The target is a MerR family transcriptional regulator from Nitrospirota, possibly just one domain of it.

Target sequence: MEDSIPKQLGPKEICGLLNLSHRQLDYWVLIGVVRPILEPHGKKVFKRFTDDDFYFLKEVKALTDEGFLVSKAAQKVRESWSKRIRQNGQEESAK

Starting antibody Fv, numbered sequentially along each chain: VH: QVQLVQSGAEVKKPGSSVKVSCKASGYDFNRGGTNWVRQAPGQGLEWMGRVSAFLGTADYAEKFKKRVTITADKSTSTAYMELSSLRSEDTAVYYCARAIMPGSPFAYWGQGTLVTVSS VL: EIVLTQSPDFQSVTPKEKVTITCSANSALEEVYWYQQKPDQSPKLWVHGTSNLVSGVPSRFSGSGSGTDFTLTINSLEAEDAATYYCHHEYNGRHTFGGGTKVEIK

The two are predicted to dock like this:
Amino acid sequence: MEDSIPKQLGPKEICGLLNLSHRQLDYWVLIGVVRPILEPHGKKVFKRFTDDDFYFLKEVKALTDEGFLVSKAAQKVRESWSKRIRQNGQEESAK
Amino acid sequence: QVQLVQSGAEVKKPGSSVKVSCKASGYDFNRGGTNWVRQAPGQGLEWMGRVSAFLGTADYAEKFKKRVTITADKSTSTAYMELSSLRSEDTAVYYCARAIMPGSPFAYWGQGTLVTVSS
Amino acid sequence: EIVLTQSPDFQSVTPKEKVTITCSANSALEEVYWYQQKPDQSPKLWVHGTSNLVSGVPSRFSGSGSGTDFTLTINSLEAEDAATYYCHHEYNGRHTFGGGTKVEIK
Repeated sequence: MEDSIPKQLGPKEICGLLNLSHRQLDYWVLIGVVRPILEPHGKKVFKRFTDDDFYFLKEVKALTDEGFLVSKAAQKVRESWSKRIRQNGQEESAK
Repeated sequence: QVQLVQSGAEVKKPGSSVKVSCKASGYDFNRGGTNWVRQAPGQGLEWMGRVSAFLGTADYAEKFKKRVTITADKSTSTAYMELSSLRSEDTAVYYCARAIMPGSPFAYWGQGTLVTVSS
Repeated sequence: EIVLTQSPDFQSVTPKEKVTITCSANSALEEVYWYQQKPDQSPKLWVHGTSNLVSGVPSRFSGSGSGTDFTLTINSLEAEDAATYYCHHEYNGRHTFGGGTKVEIK
């Protein structure tokens, strides 16, 4: 199981894991939904996504599958994450 | 409830290594990374690196890259930070920290582990 | 590499007076986070997304800023606010902290 988990997340791994086309992912990068690390290798530039990027894109993909435009989906995911940060802080403060 | 419980304080000699543990509970250990942050006495916070239990990979701050190894054990939900070739300036409190969600700030911190390096 | 510079390093302030803490970055950032740390304690998340107070943080605190300049403000200092405050930025899983600002009651 661990041997089949990817060591790095490039566009191929993201597209395979999330059932995205390369065109969809390229567009999402272009419009700033996600910003991968750019790694030069000779004359090519490789994109690398973090595990945080993967989980964010997974939630965005779920909303676009429901019919939301990707920019709206990304906004909703970011808002959802922000709410959970606030709620957990409240629980820590014991109010 | 999310908890991060660290191993106890250690006193080490220069040139040796220390391995600090951080046992996590109350969340899916594969989501997000476990980060290590240190604080020398009277000094600020310094990020050392993180490990992804999902990917099995670590990213390190350049300052520590040659001396630190950060690992995760999924079966025990425990992250480890090992710092080698210890010097007196490595005396610090070492924290593990996690975000509530991937890509968010550190909402949860371990209690800290004091590592003292003295001759 | 992102560098966060906090100012001032230290403030001693009369109770009920305003405290202003700045965090300046060497390039534009989308947002910063703020932490409060009291002696012998772990840091506590205080402000996220530049301006959003964590639940339970008193309303006398506010965060603001954009681009390269961010501010944490305490509009009327209380004794319990004496602490060290850190700004923090995250990008692609990498993290940077400001040097901290220690606030004391005069």

Every structure here is computed, and every change in binding is a model's judgment of a predicted interface, not a measurement.

The first step pairs VH P102F with VL S55T. Pro102, in CDR-H3, rests against the target's Asp52, Tyr55 and Trp81, while Ser55, in CDR-L2, hydrogen-bonds to the backbone of target Arg86. Together they are a probable wash for binding. The threonine keeps that bond and adds one between backbones. The phenylalanine holds Trp81 and reaches Phe56 but leaves Asp52 and Tyr55, and VH Gly103 loses its backbone bond to target Asp52. Gains and losses may cancel, and the starting design remains the current lead.

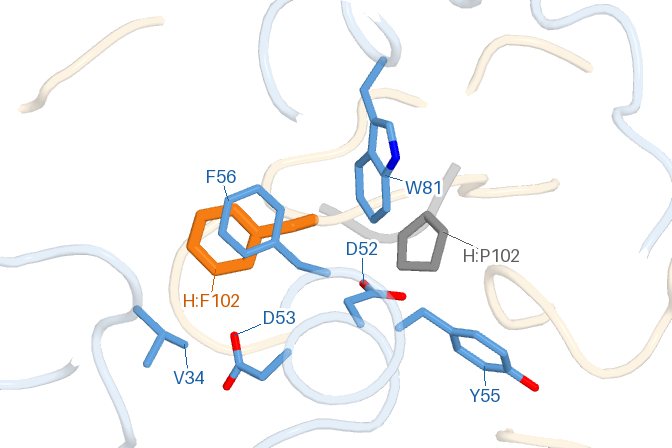
VH P102F near target Asp52, Tyr55, Phe56 and Trp81, with the old side chain gray, the new one orange and target residues blue. These views use one predicted model apiece and draw its polar contacts as dashes; a bond that most other predictions lack is treated as absent in the text.

Next is VH L55E, at a CDR-H2 leucine lying against the target's Leu9 and Asp51. Set against the current lead, this variant is a weaker predicted binder, and it is dropped. The model cannot place it with confidence, so there are no new contacts to read. Trading a hydrophobic side chain for a carboxylate beside Asp51 plausibly costs packing and adds repulsion.

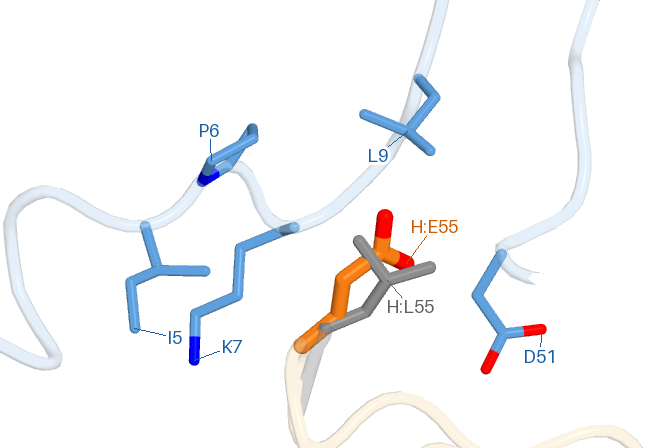
VH L55E, laid onto the earlier pose, near target Lys7, Leu9 and Asp51.

VH A99K and Y108H then alter both ends of CDR-H3, where Ala99 has no consistent contact and Tyr108 only grazes target Asn88. With the current lead as baseline, the pair raises predicted affinity and is carried forward. Lys99 forms a salt bridge with target Asp52 and His108 bonds to the Asn88 backbone, though VL Glu30 loses its salt bridge to target Arg35. A lysine suits this acidic patch, but this step alone cannot divide the credit.

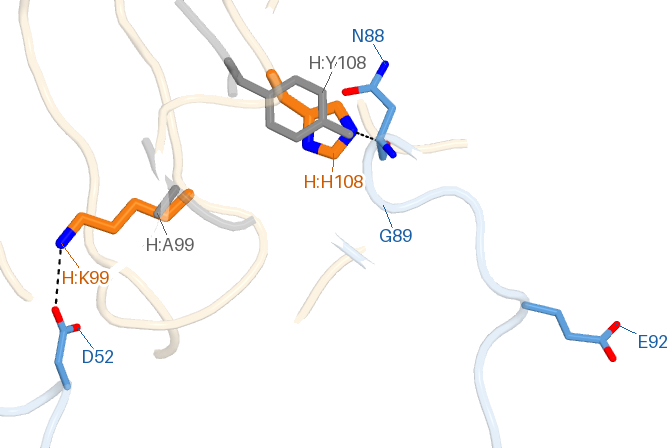
VH A99K and Y108H with target Asp52 and Asn88.

The following step combines VH R31Y, S52D and F54L. Arg31, in CDR-H1, lies on target Tyr55 and pairs with Glu59. In CDR-H2, Ser52 hydrogen-bonds to target Asp51, and Phe54 touches the target's Phe54 and Tyr55. It would seem from the model that these leave affinity higher, so all three stay.

The pose shifts. Tyr31 keeps the Tyr55 contact and hydrogen-bonds to Glu59, Leu54 retains both aromatic partners, and VH Asp52 packs against and bonds to Tyr55, despite sitting near the like charge of Asp51. VH Gly32 gains a backbone bond to Tyr55, Leu55 reaches target Phe54, and Thr57 bonds to Asp51, while VL Ser55 loses a backbone bond to Arg86. I suspect a better overall fit around this target helix, which cannot be assigned to any one mutation.

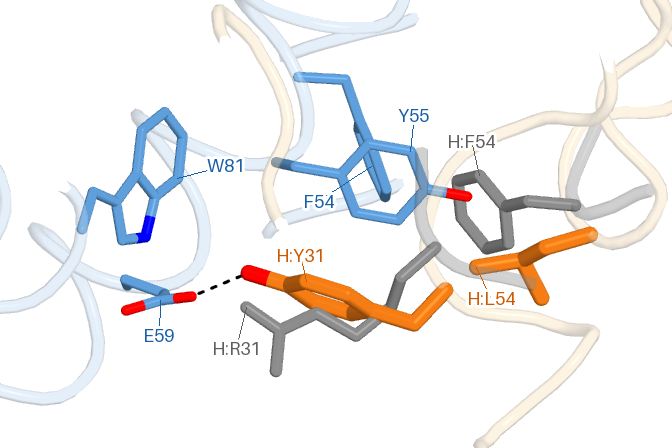
VH R31Y and F54L with target Phe54, Tyr55 and Glu59, the old binder laid onto the new pose.

VH T57E replaces the CDR-H2 threonine that now touches target Lys7 and bonds to Asp51. The result is a probable impairment, and the threonine stays. Glu57 merely brushes Leu9 and forms no salt bridge with Lys7. Removing a hydrogen-bond donor and putting an acid near Asp51 is the likely cost.

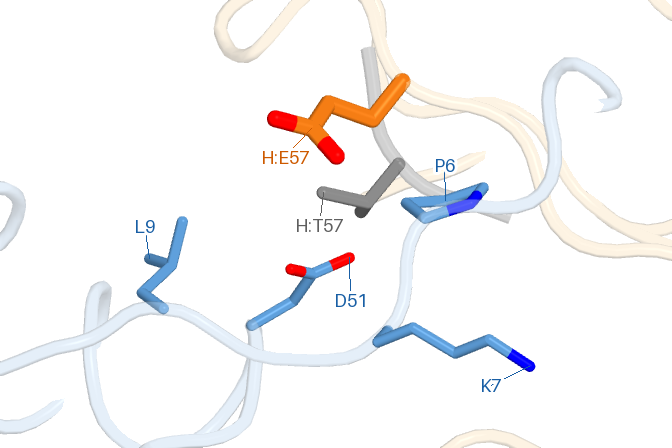
VH T57E near target Lys7, Leu9 and Asp51.

VH G103F adds a side chain to a CDR-H3 position that meets the target only through a backbone bond to Asp52. The variant is predicted to bind more strongly than the current lead, and replaces it. The pose adjusts, the bond survives, and the ring settles against target Asp52 and Trp81. It probably fills space that glycine left empty, burying some of the tryptophan's surface.

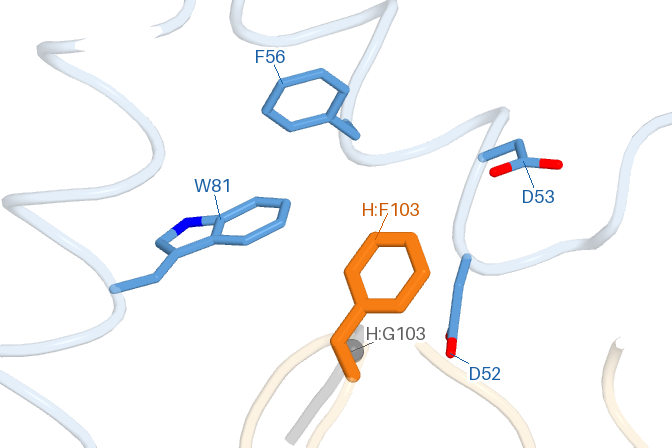
VH G103F with target Asp52, Asp53, Phe56 and Trp81.

VH I100M changes a CDR-H3 isoleucine that leans on target Asn88. This keeps computed affinity about at baseline and is not adopted. The methionine spreads across Arg84, Ile85, Asn88 and Gly89, but the wider contact brings no clear benefit, perhaps because ordering a flexible side chain has its own price.

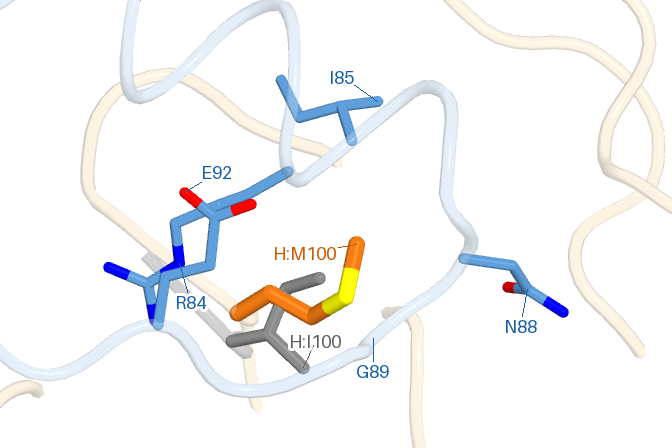
VH I100M with target Arg84, Ile85, Asn88 and Gly89.

VH I100M then returns alongside A58T and M101T. Ile100 is still on Asn88, Ala58 in CDR-H2 touches target Pro6, and Met101 covers Trp81, Arg84 and Ile85. Modelled affinity comes out higher, and the triple mutant becomes the current lead. Thr58 scarcely reaches Pro6, Thr101 keeps Trp81 and Arg84, and Met100 packs on Arg84 and Asn88 while its backbone bonds to Arg84. VH Phe103 gains target Phe56, and the VL Glu30 bridge returns. Since I100M alone changed little, the gain appears to need one or both threonines, possibly by letting CDR-H3 settle differently.

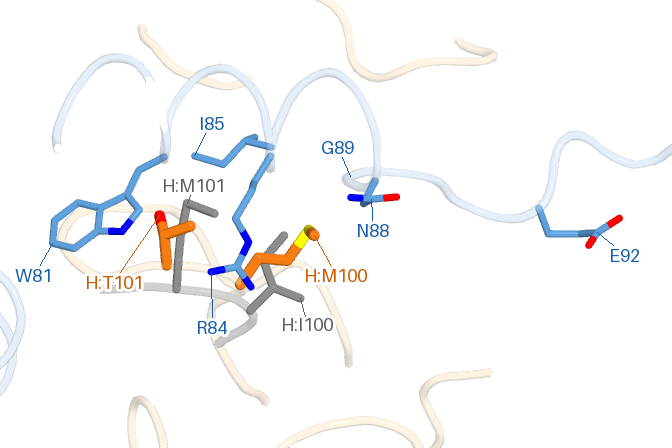
VH I100M and M101T with target Trp81, Arg84, Ile85 and Asn88.

VL V54L lengthens a CDR-L2 valine sitting against target Gly89 and Gln90. It is a probable wash, so valine is retained. The pose moves, the leucine only skims Ile85 and Gly89, and the VL Glu30 bridge drops out. These peripheral contacts seem to count for little.

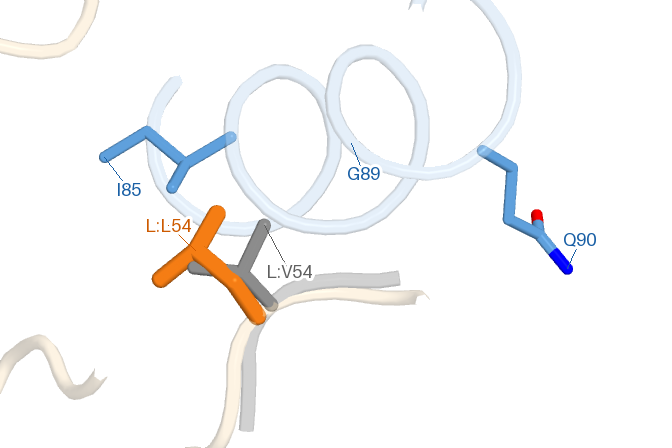
VL V54L near target Ile85, Gly89 and Gln90.

VH G32R, L54R and S104D introduce a charge into each VH loop. Gly32 lightly touches target Tyr55, Leu54 packs against it, and Ser104 lies on Ile85. This variant is a weaker binder than the current lead in the prediction, and is set aside. In a shifted pose, Arg32 pairs with target Asp52, Asp104 pairs with Arg78, and Arg54 touches Phe54 and makes a backbone bond to Asp51. However, VH Arg50 loses its bridge to Asp51 and ends up near target Arg48, and VH Asp52 lets go of Tyr55. The new ion pairs apparently fail to repay the disruption.

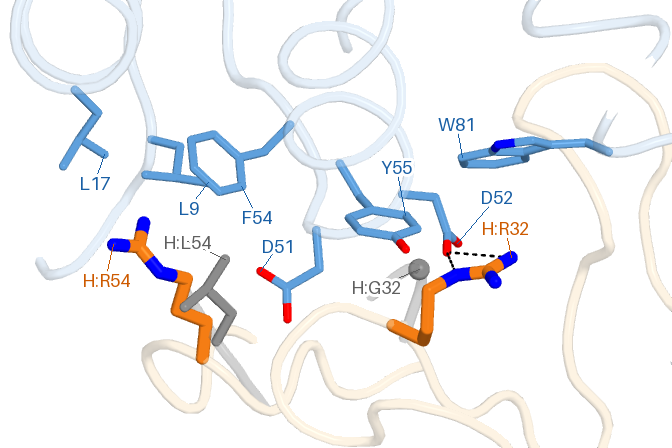
VH G32R and L54R with target Asp51, Asp52, Phe54 and Tyr55, the old binder laid onto the new pose.

The next step combines VH Y31G and F103T with VL S55T. Tyr31 lies on target Tyr55, Phe103 contacts Asp52, Asp53, Phe56 and Trp81, and Ser55 is only just in reach of Arg86 and Gln90. The set lowers predicted affinity sharply and is discarded. Gly31 hardly meets Tyr55, Thr103 keeps only Trp81 and loses the backbone bond to Asp52, and VL Thr55 rests on Gln90. The VL Glu30 bridge also goes. Stripping out both aromatic rings is the likeliest cause, though their shares cannot be separated.

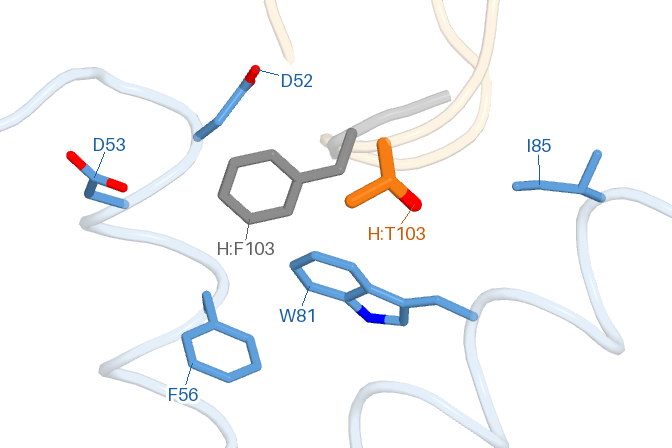
VH F103T with target Asp52, Asp53, Phe56 and Trp81.

VH L55E, T57E and P102T come together next. Leu55 is against target Asp51 and Phe54, Thr57 touches Lys7 and Leu9 and bonds to Asp51, and Pro102 sits on Asp52, Tyr55 and Trp81. The model leaves affinity far lower, and the lead is unchanged. No reliable pose emerges. Each glutamate was unfavorable alone, so placing both near Asp51 may suffice to explain this, and the part played by Thr102 is unknown.

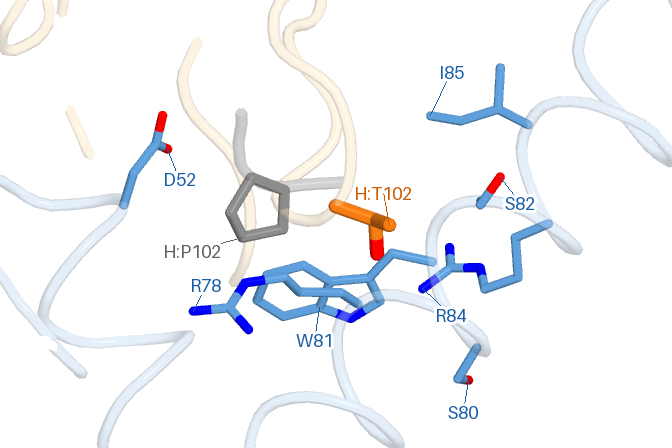
VH P102T, laid onto the earlier pose, near target Asp52, Trp81, Arg84 and Ile85.

VH G32N revisits the CDR-H1 glycine at the edge of target Tyr55. It is another probable wash and is not kept. The asparagine makes the same glancing contact, suggesting that it fits but finds nothing useful to do.

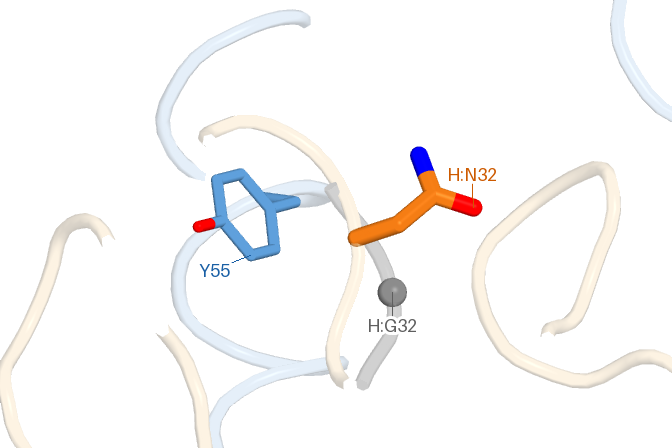
VH G32N beside target Tyr55.

Then come VH D52S, M100K and T101N. VH Asp52 bonds to target Tyr55 and packs against both it and Asp51, Met100 engages Arg84 and Asn88, and Thr101 touches Trp81 and Arg84. The variant is expected to bind more weakly than the current lead, which stands. Ser52 keeps only the Tyr55 hydrogen bond, Lys100 trades its contacts for a salt bridge with target Glu91, and Asn101 keeps its packing while bonding to Arg84 and the Trp81 backbone. VH Tyr31 regains a bond to Glu59, but Leu54 leaves Tyr55 and the VL Glu30 bridge breaks. Lost packing may outweigh both the new polar contacts and the relief of repulsion near Asp51.

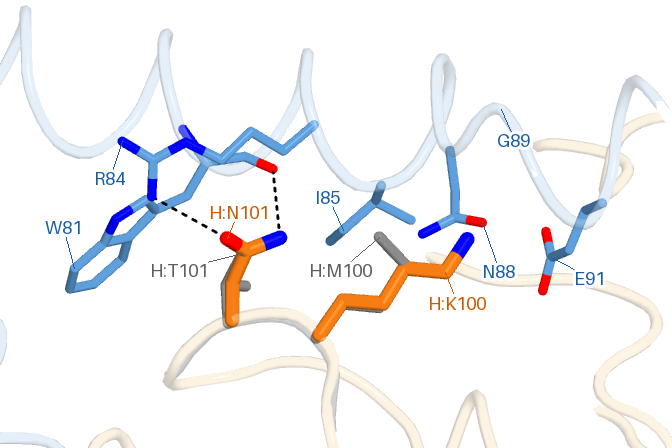
VH M100K and T101N with target Trp81, Arg84, Asn88 and Glu91.

VH H108Y restores the original residue where the histidine now just brushes target Asn88. The reversion raises computed affinity and is carried forward. Tyr108 has no persistent target contact; elsewhere VH Tyr31 bonds to Glu59 and the VL Glu30 bridge is lost. These contacts do not readily explain the gain. It does suggest that Lys99 was the useful half of the earlier pair.

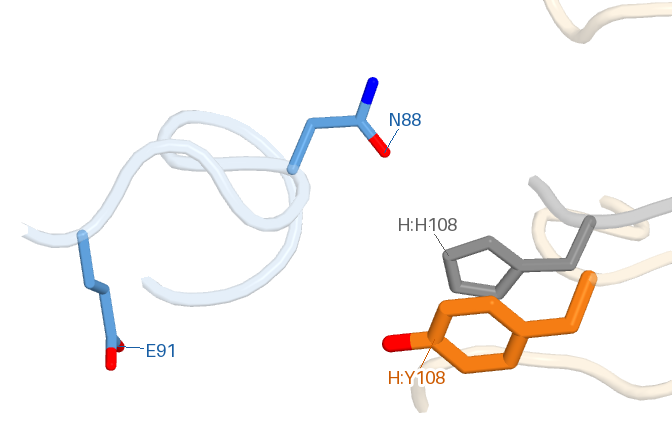
VH H108Y near target Asn88 and Glu91.

VH L55W, T101F and P102H each bring in an aromatic ring. Leu55 touches target Asp51 and Phe54, Thr101 touches Trp81 and Arg84, and Pro102 touches Asp52, Tyr55 and Trp81. Predicted affinity ends up far lower, and none is kept. The pose shifts, with Trp55 lying along target Lys7, Gln8 and Leu9, Phe101 holding only Trp81, and His102 meeting Phe56 and Trp81. VH Asn30 gains a backbone bond to Tyr55, but VH Gly32 and Asp52 lose their bonds to it, and Arg50 again leaves Asp51 for the vicinity of Arg48. The combined bulk probably unseats the loops, although a ring at VH 102 was tolerated earlier.

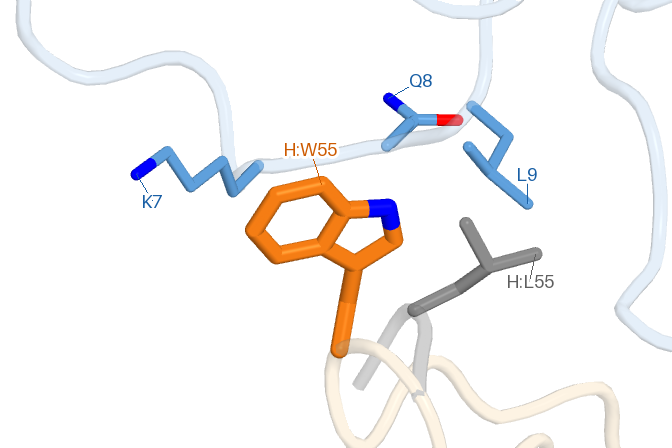
VH L55W with target Lys7, Gln8 and Leu9, the old binder laid onto the new pose.

VH T57H, T58F and M100Q follow. Thr57 contacts target Lys7, Leu9 and Asp51, Thr58 grazes Pro6, and Met100 spans Arg84, Ile85 and Asn88. This is a probable impairment, so the lead holds. The pose moves, yet His57 preserves the threonine's contacts, including the Asp51 bond. Phe58 only skims Lys7, and Gln100 bonds to the Arg84 backbone and stays on Arg84 and Ile85 while losing Asn88. So much survives that the contacts offer no clear culprit.

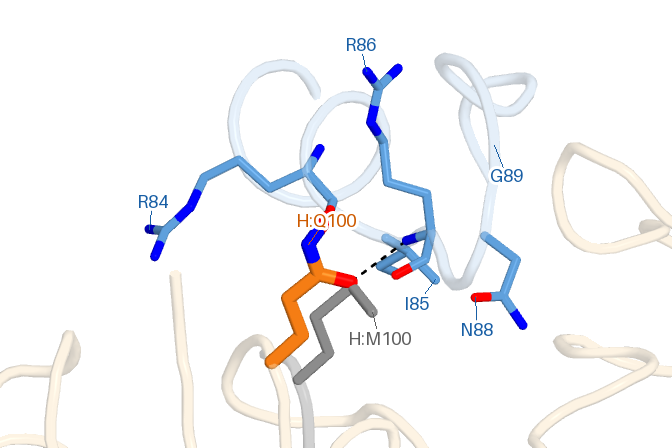
VH M100Q with target Arg84, Ile85 and Asn88.

Another step combines VH R50K, G56S and F103G. In CDR-H2, Arg50 pairs with target Asp51 and Gly56 lightly touches Lys7, while Phe103 sits among Asp52, Asp53, Phe56 and Trp81. The variant is a weaker predicted binder than the current lead and is dropped. Lys50 keeps the salt bridge and Ser56 brushes Pro6 and Lys7. Gly103 retains its backbone bond but none of the ring's packing, and VH Met100 loses its bond to Arg84. Removing the phenylalanine is the likely cause, consistent with the gain when it was added alone.

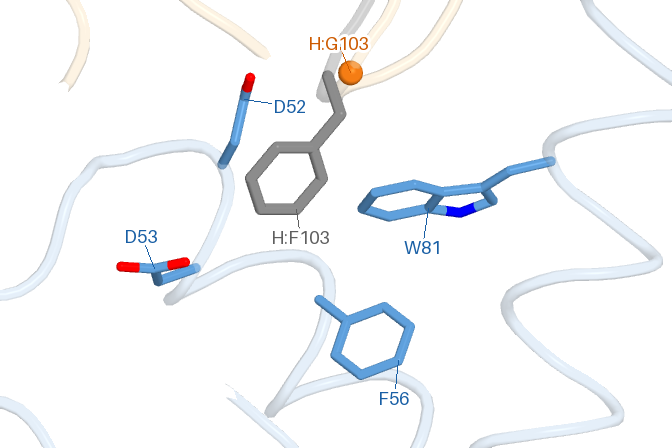
VH F103G with target Asp52, Asp53, Phe56 and Trp81.

The best design overall is the lead left by the H108Y reversion. It carries VH R31Y, S52D, F54L, A58T, A99K, I100M, M101T and G103F with VL unchanged. Its interface is modelled confidently, and it is predicted to bind far better than the start.

Final sequence: VH: QVQLVQSGAEVKKPGSSVKVSCKASGYDFNYGGTNWVRQAPGQGLEWMGRVDALLGTTDYAEKFKKRVTITADKSTSTAYMELSSLRSEDTAVYYCARKMTPFSPFAYWGQGTLVTVSS VL: EIVLTQSPDFQSVTPKEKVTITCSANSALEEVYWYQQKPDQSPKLWVHGTSNLVSGVPSRFSGSGSGTDFTLTINSLEAEDAATYYCHHEYNGRHTFGGGTKVEIK

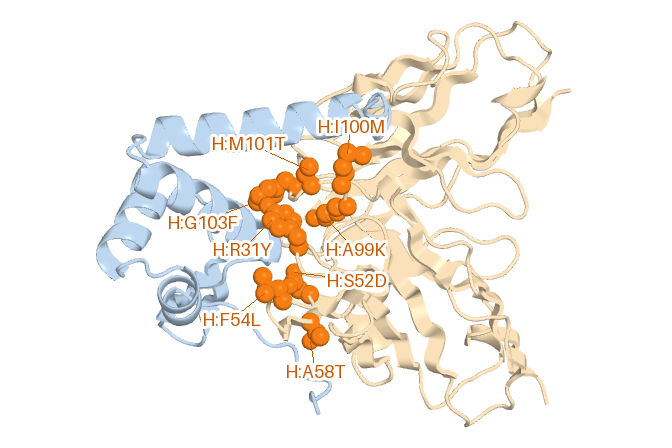
The final complex, with the target pale blue, the binder pale orange and side chains that differ from the start as orange spheres.

The predictions favor a binder that uses its VH loops to grip the target helix running from Asp51 to Glu59, together with the one bearing Trp81, Arg84 and Ile85. The clearest preference is for a large hydrophobic ring at VH 103, against Phe56 and Trp81. Positive charges at VH 50 and 99 suit the target's Asp51 and Asp52, respectively. Around target Phe54 and Tyr55, the favored combination is VH Tyr31, Asp52 and Leu54, with leucine at VH 55 and a small hydrogen-bond donor at VH 57 facing Asp51. Met100, Thr101 and Pro102 complete the CDR-H3 surface, and tyrosine is preferred to histidine at VH 108. The few VL mutations tried show no clear benefit.

The predictions argue against glutamate at VH 55 or 57, against removing the aromatic anchors, and against crowding VH 55, 101 and 102 with rings all at once. New salt bridges are no guarantee either, and look like a poor trade when they cost the packing on Tyr55 and Arg84 or the pairing with Asp51.